Client: The target is the PUA domain of glutamate 5-kinase from Rippkaea orientalis: TGKLYLDSGAIRAICHQGKSLLAAGIIKVEGQFEASEAVQLCDETGQEMARGIVNYNSLEIDKIKGHHSDEISQILGYG

The starting nanobody is: QVQLQESGGGLVQPGGSLRLSCAASGFTSGAIMESWVRQAPGEGREWVSYILVSTGRIYYADSVKGRFTIARDNVKNTLYLLMDSLKSDDTAVYYCARVHRVRDDNSIVYYFDVWGQGTQVTVSS

Predicted starting complex, target first:
Amino acid sequence: TGKLYLDSGAIRAICHQGKSLLAAGIIKVEGQFEASEAVQLCDETGQEMARGIVNYNSLEIDKIKGHHSDEISQILGYG
Amino acid sequence: QVQLQESGGGLVQPGGSLRLSCAASGFTSGAIMESWVRQAPGEGREWVSYILVSTGRIYYADSVKGRFTIARDNVKNTLYLLMDSLKSDDTAVYYCARVHRVRDDNSIVYYFDVWGQGTQVTVSS
């Protein structure tokens, strides 16, 4: 089971405001997983706060973590 | 909008069994993951089990493996949790929760967005 560690702003957005998770809020990717798999969404201490389904595999998320949404297509190689 | 309603909770002795049900009503299409989550007083949430609708893959928390079974009835649009060999540690409010629609292809993750109101399970010594 894969894990994404999230900063406090991202936890607030998904747990209290019902908003999508942005790459900028991802601190760490743990484990190997493919798109459409379920992963744990953890706070900085590793406490599971939510579960979700990823649209990107673990390698792709590792590349884009911490970056703005505007940068994702460049990072993943879109022309 | 989909509404989820749990039922089947109650008071049971250790070693006993219960079957929880989660009936879905309203706009019922588009679920991509269905789950059972429990919360005991003063504790955090624990994802007990879930099904990925697209693949049928099932997860169980280590604390319940071998004792609990998740099942789905597509005709009744109902999710079940069959609970055997119950222990006092299983005492909690049990919620069903779903992840619905994919917002768009660029979203990093979709998470649980619909929750039921919960059903109490009490395992008394």

Consultant: Every structure and effect on binding here comes from computation, not experiment.

Client: Numbering sequentially along each chain, the first design puts Ser107→Thr and Tyr111→Ile into the binder's CDR3. What happens?

Consultant: It outperforms the start in silico and becomes the running best. The starting nanobody has no reliable placement on the target. Now Thr107 makes a backbone hydrogen bond to target Asn55, and Ile111 rests against target Ile14, a natural hydrophobic pairing. Either substitution, or both, could be responsible.

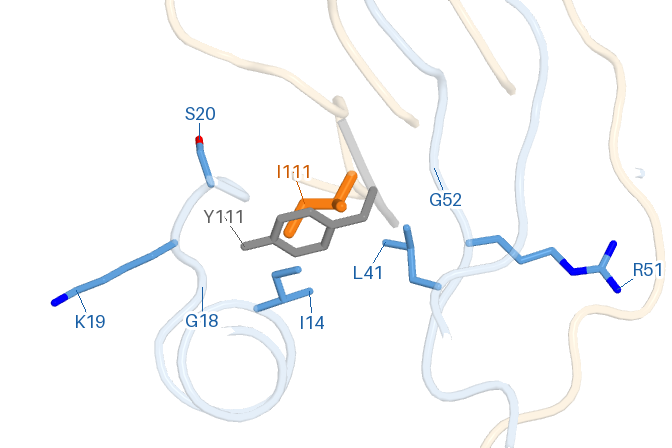
Tyr111→Ile, with the old side chain gray, the new one orange, and target residues including Ile14, Lys19 and Ser20 blue. These views use one predicted model apiece and draw its polar contacts as dashes; the text counts only contacts that most of the models share.

Client: What about adding Thr107→Phe and Val109→Phe in the same loop?

Consultant: The predicted effect is negative, so neither stays. Val109 sits among target Leu21, Leu41, Gly52 and Ile53, and with two phenylalanines the binder no longer docks convincingly. The rings may be too bulky at one or both sites.

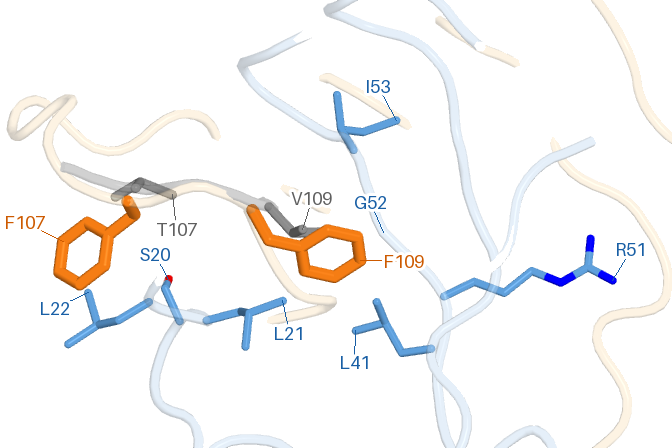
Val109→Phe and Thr107→Phe, with target Ser20, Leu21, Leu41 and Ile53.

Client: And Val102→Ser with Val109→Leu, both in CDR3?

Consultant: That ranks about level with the running best, which stands. Position 102 has no lasting contact as either residue. Leu109 keeps valine's hydrophobic neighbours and also reaches target Val54, but the wider contact brings no net predicted gain.

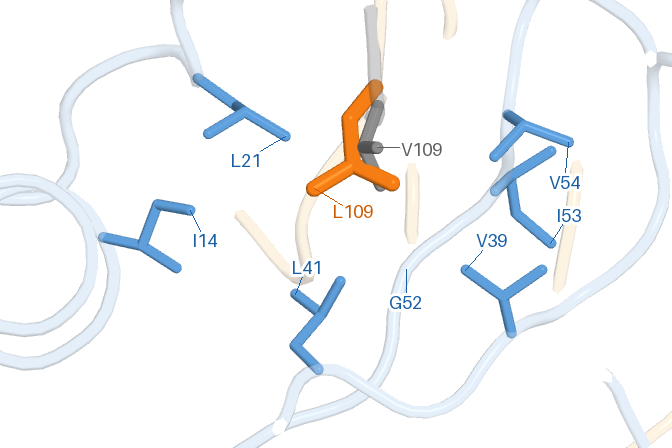
Val109→Leu, with target Leu21, Leu41, Ile53 and Val54.

Client: How do Asn106→Ile and Ile111→Pro fare in CDR3?

Consultant: The predicted effect is neutral, and the pair is dropped. Ile106 keeps asparagine's contact with target Ser69 and adds target Leu22, while Pro111 lies against target Ser20 instead of Ile14. One hydrophobic contact gained may offset another lost.

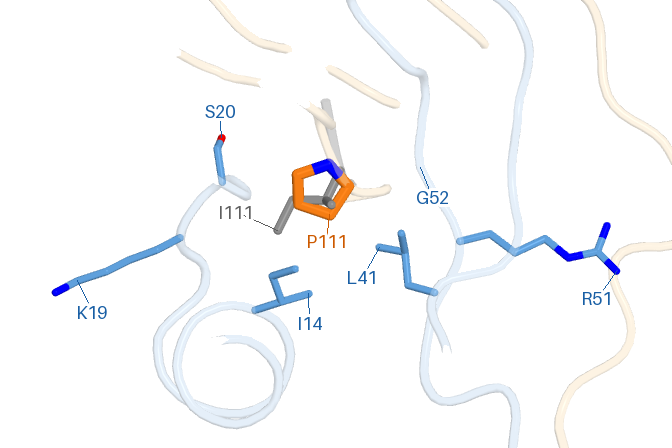
Ile111→Pro, with target Ile14, Lys19 and Ser20.

Client: What does Val109→Ser do alone?

Consultant: It is predicted to impair binding severely, so valine stays. The binder loses any dependable placement. Serine is small and polar, and probably cannot cover the greasy patch around target Leu21, Leu41 and Ile53. Burying a hydroxyl without a partner would also be costly.

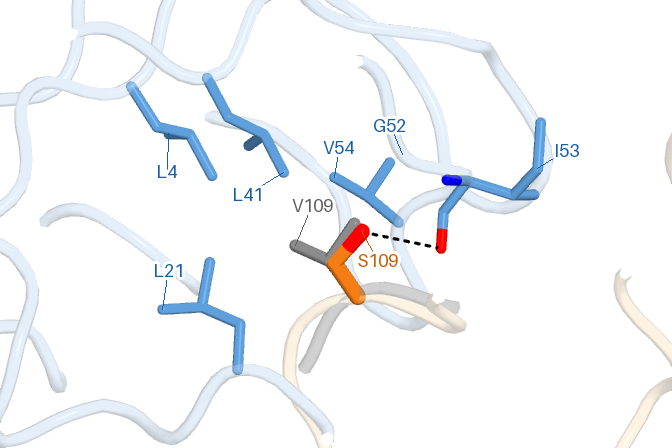
Val109→Ser, with target Leu21, Leu41, Gly52 and Ile53.

Client: Next is Leu52→Asn in CDR2, with Ile108→Thr in CDR3.

Consultant: The ranking hardly moves, and neither is kept. Leu52 only grazes the target, whereas Asn52 hydrogen-bonds to the backbone of target Ser36. Ile108 lies against target Leu22, Ala23, Tyr56 and Ile61. Of that packing, threonine retains only Ile61, but it keeps the backbone bond with target Asn55 and adds bonds to the backbones of target Leu21 and Ala23. Polar gains seem to balance lost packing.

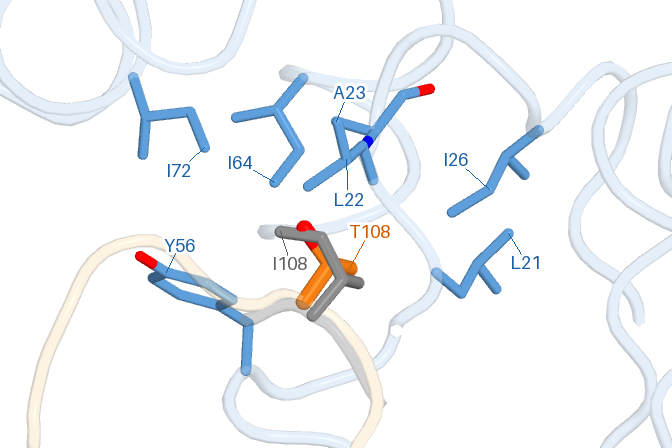
Ile108→Thr, with target Leu21, Leu22, Ala23 and Tyr56.

Client: What if Val109→Leu comes by itself?

Consultant: It underperforms the running best in silico and is discarded. Leucine exchanges target Ile53 for Val54. Binder Ile32 also loses target Ile53, and binder Ile108 loses target Ile61, although CDR2 gains contacts. The longer side chain may unsettle its neighbours, but its neutral showing alongside Val102→Ser suggests the cost depends on context.

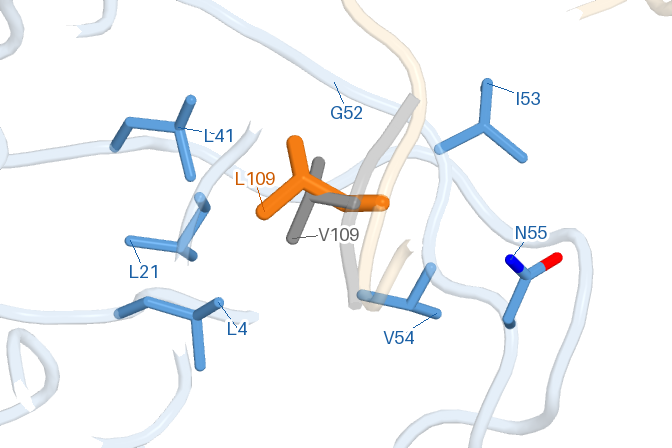
Val109→Leu, with target Leu21, Leu41, Gly52 and Val54.

Client: And Asn106→Tyr?

Consultant: Predicted binding is essentially unchanged, so Asn106 remains. Tyrosine meets target Ser69 just as asparagine does, and its ring finds no further partner. New contacts elsewhere, including a salt bridge from binder Arg57 to target Glu37, do not lift the ranking.

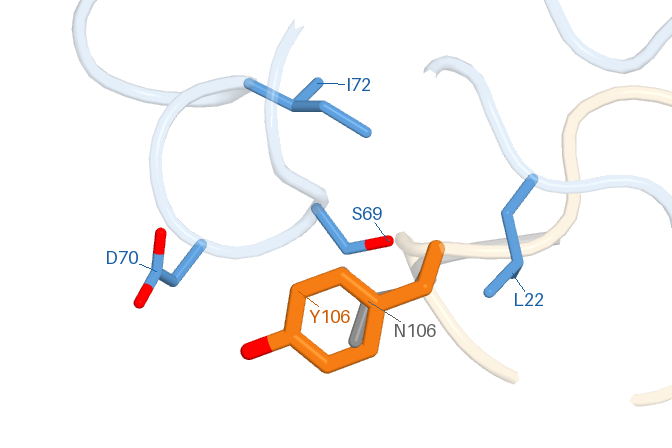
Asn106→Tyr, with target Leu22, Ser69 and Ile72.

Client: What comes of Ile32→Phe in CDR1 and Tyr110→Phe in CDR3?

Consultant: The pair ranks worse and is set aside. Ile32 touches target Ile53, but Phe32 holds no stable contact. Phe110 preserves the backbone pairing with target Ile53 and the contact with target Asn55. The binder shifts, however, and its Ile108 and Val109 lose target Tyr56 and Ile53, respectively. A poorly fitting ring at 32 is plausible, though the missing hydroxyl at 110 could contribute.

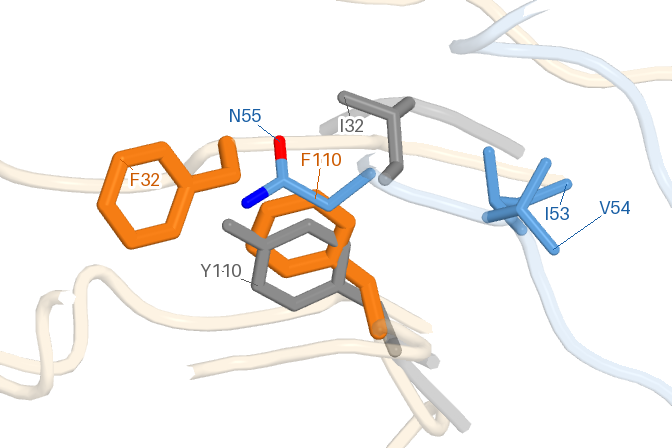
Tyr110→Phe and Ile32→Phe, with target Ile53, Val54 and Asn55.

Client: How about Tyr50→Trp in CDR2, with Tyr110→Glu?

Consultant: It ties with the running best in silico and is not adopted. Trp50 still touches target Ala38, and leans on target Arg51 where tyrosine makes a hydrogen bond. Glu110 makes the opposite trade, from packing to hydrogen bonding with target Asn55. Its backbone bond with target Ile53 survives, which may explain why such a different side chain is tolerated.

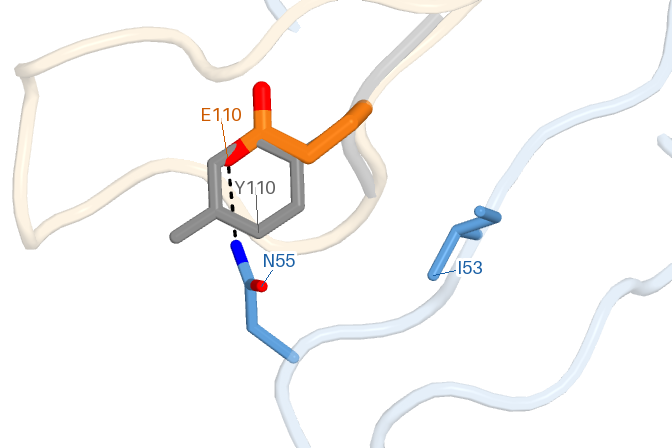
Tyr110→Glu, with target Ile53 and Asn55.

Client: What is the effect of Thr107→Gly?

Consultant: It is predicted to diminish binding sharply, and is rejected. No trustworthy binding arrangement remains. Thr107 bonds to target Asn55 through its backbone, which glycine could do in principle, so the likelier problem is that glycine leaves the loop too flexible to hold that shape.

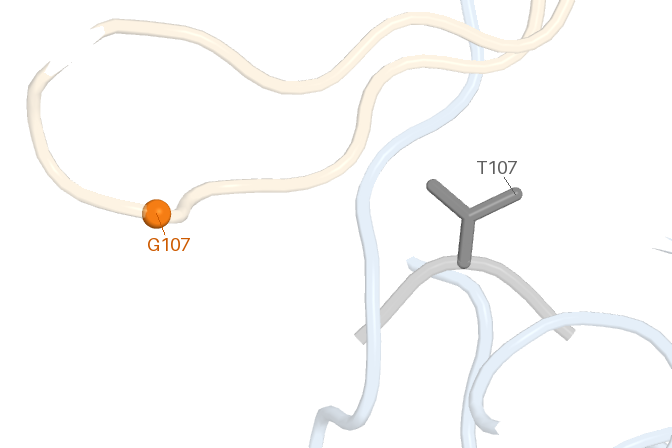
Thr107→Gly, with the old binder laid onto the new pose and no target residue near enough to draw.

Client: And Thr107→Val?

Consultant: This is predicted to improve binding, and it becomes the running best, with Ile111 retained. Valine keeps the backbone bond to target Asn55 and adds packing against target Ser20. Like threonine it branches at the beta carbon, which favors an extended backbone, but a methyl replaces the hydroxyl. It probably preserves the loop's shape while fitting the surface more snugly.

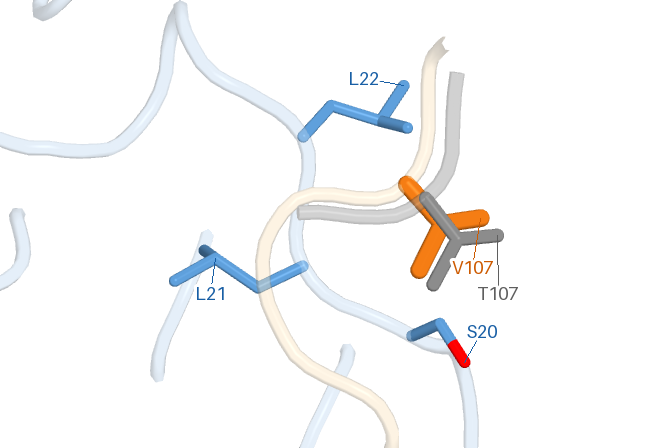
Thr107→Val, with target Ser20, Leu21 and Leu22.

Client: From there, what do Asn106→Ile and Val107→Thr give?

Consultant: The design probably ranks worse, though that is uncertain, and it is not kept. Ile106 adds target Leu22, and Thr107 holds both of valine's contacts, while binder Ile111 loses target Lys19. These contacts explain little, but a cost from restoring threonine would agree with the previous design.

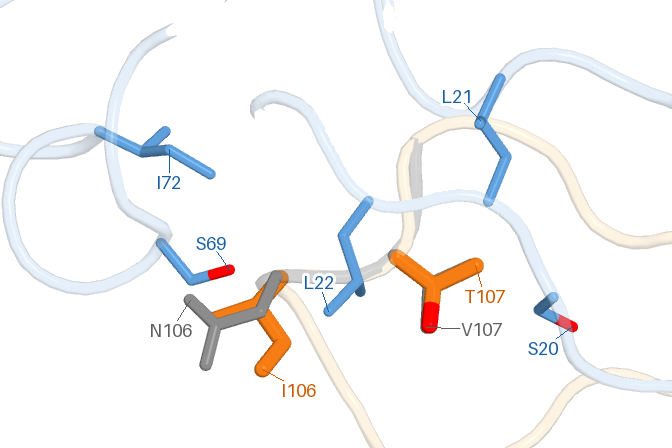
Val107→Thr and Asn106→Ile, with target Ser20, Leu22 and Ser69.

Client: What about Val99→Ala and Ile108→Val, both in CDR3?

Consultant: The predicted effect is strongly negative, so the running best stands. Val99 only brushes target Ile53, and alanine has no consistent contact. Ile108 pairs its backbone with target Leu21 and Asn55 and nestles among target Leu22, Ala23, Ile26, Tyr56 and Ile61. Here the binder shifts, and Val108 lands on target Leu21 and Gly52 without those bonds. The loop appears to slip out of register, but neither substitution can be blamed alone.

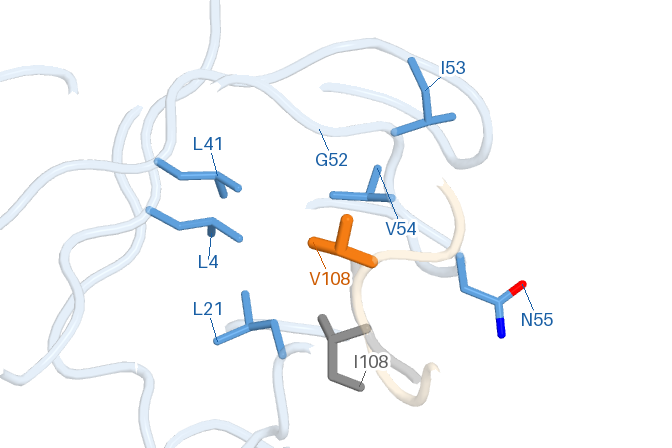
Ile108→Val, with target Leu21, Leu41 and Gly52.

Client: How does Asn106→Val with Tyr110→Gly do?

Consultant: It underperforms by a wide margin in silico and is dropped. Val106 trades target Ser69 for Leu21, Leu22 and a backbone bond to Asn55. Gly110 keeps its backbone bond with target Ile53 but loses tyrosine's packing and hydrogen bond with target Asn55. The binder also moves, costing its Ile32, Trp47 and Val107 contacts. Glycine may loosen the loop, although its effect is not isolated.

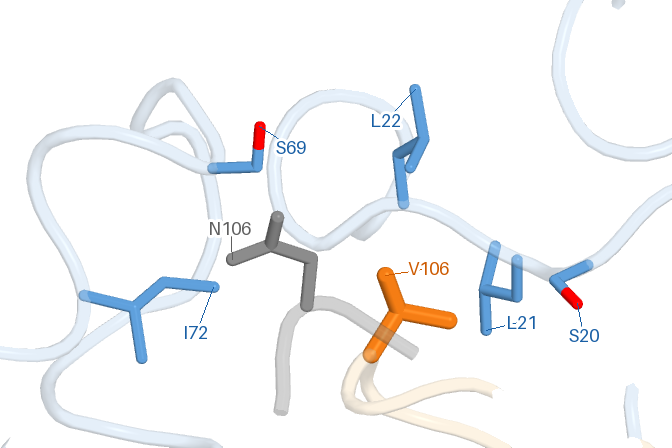
Asn106→Val, with target Leu21, Leu22 and Ser69.

Client: And Val107→Ser with Ile108→Asp?

Consultant: Together they are predicted to impair binding greatly, and neither is carried forward. The binder has no credible docking, so the contacts of both positions can no longer be placed. Aspartate would bring a charge into the hydrophobic pocket around target Leu22, Ile26 and Ile61, and serine lacks valine's branching. Either could be damaging.

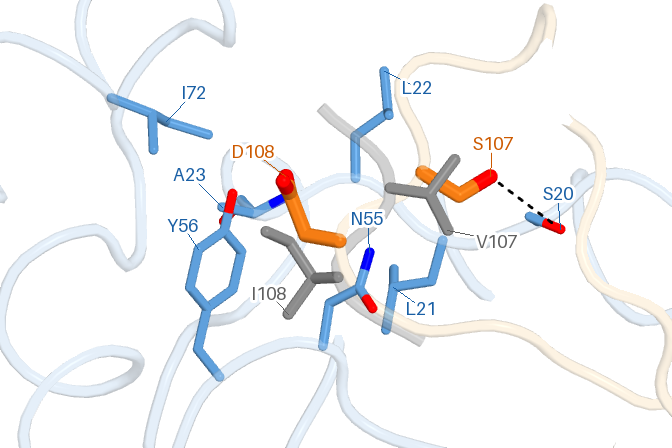
Ile108→Asp and Val107→Ser, with target Ser20, Leu22, Ala23 and Asn55.

Client: Back in CDR2, what does Leu52→Ser do?

Consultant: It ranks far worse, so leucine stays. Leu52 merely skims target Ser36 and Ile53, yet with serine the binder finds no clear placement. The contacts do not explain this. Polarity alone is an unlikely cause, since asparagine is tolerated here in an earlier pair.

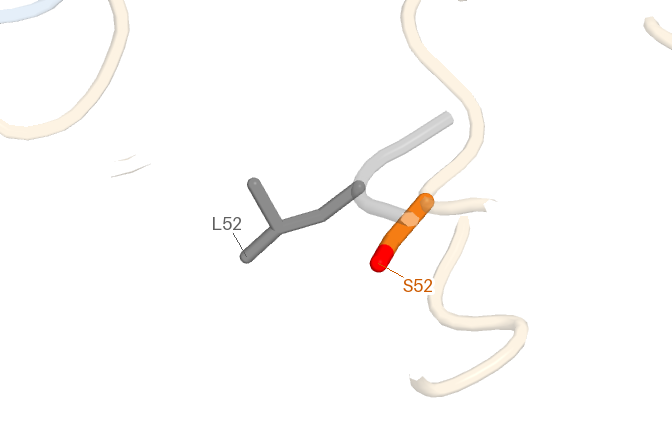
Leu52→Ser, with the old binder overlaid on the new pose and no target residue close enough to show.

Client: What happens with Asn106→Ile and Ile108→Val together?

Consultant: They are predicted to boost binding, and both join the running best. Ile106 keeps target Ser69 and adds hydrophobic contact with target Leu22. Val108 gives up target Tyr56 but stays in the pocket, its backbone still paired with target Leu21 and Asn55. Binder Tyr110 loses its hydrogen bond to target Asn55. Neither substitution brings a gain in its earlier pairings, so perhaps the two fit around target Leu22 especially well together.

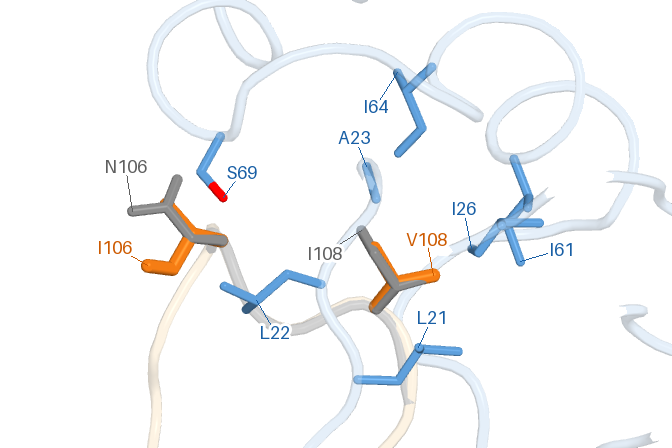
Ile108→Val and Asn106→Ile, with target Leu22, Ala23, Ile26, Ile61 and Ser69.

Client: And Gly30→Asp in CDR1, with Asp105→Ser in CDR3?

Consultant: No real change in binding is predicted, and neither is retained. Position 30 has no persistent contact either way. Position 105 bonds to target Tyr56 through its backbone, which serine supplies as readily as aspartate. Binder Arg101 loses a hydrogen bond to target Asn55 without evident cost.

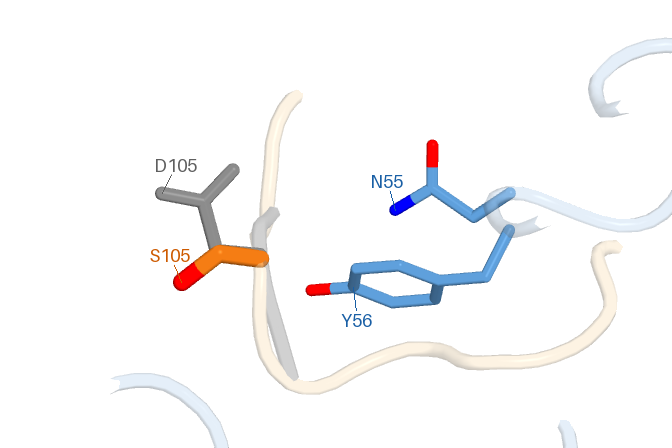
Asp105→Ser, with target Asn55 and Tyr56.

Client: Which design is best overall?

Consultant: The one carrying Asn106→Ile, Ser107→Val, Ile108→Val and Tyr111→Ile. It ranks far better than the start, and its interface is predicted with moderate confidence. Its sequence is: QVQLQESGGGLVQPGGSLRLSCAASGFTSGAIMESWVRQAPGEGREWVSYILVSTGRIYYADSVKGRFTIARDNVKNTLYLLMDSLKSDDTAVYYCARVHRVRDDIVVVYIFDVWGQGTQVTVSS

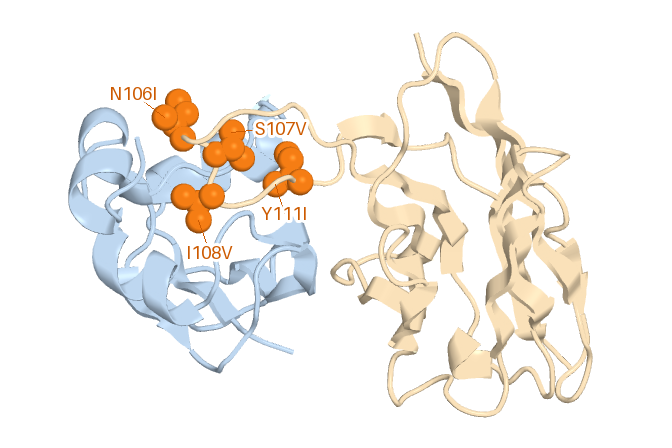
The whole final complex, with the target pale blue, the binder pale orange and the side chains that differ from the start as orange spheres.

Client: So what does this target want from a binder?

Consultant: The predictions favor an extended CDR3 that pairs with the target's backbone: binder Val108 with target Leu21 and Asn55, binder Val109 with target Leu21, and binder Tyr110 with target Ile53. Along that stretch they mostly favor beta-branched hydrophobic side chains. Ile106 covers target Leu22, Val107 meets target Ser20, and Val108 occupies the pocket lined by target Leu22, Ala23, Ile26 and Ile61. Val109 fits among target Leu21, Leu41 and Ile53, while Ile111 reaches target Ile14.

Position 110 is more permissive, accepting glutamate in one pairing. Outside CDR3, binder Ile32, Met33 and Leu52 gather around target Ile53, while the binder's aromatic Trp47, Tyr50 and Tyr59 engage the patch formed by target Ala38, Ala50 and Arg51.

The clearest things to avoid in the binder are glycine at 107 and serine at 109 or 52, and even leucine at 109 offers no advantage. Phenylalanine at 32, 107 or 109, alanine at 99, serine at 107, aspartate at 108 and glycine at 110 are suspect, though only from paired substitutions. Extra peripheral hydrogen bonds and salt bridges bring no clear predicted gain. The predictions favor compact nonpolar side chains that keep the loop in register, each judged together with its neighbours.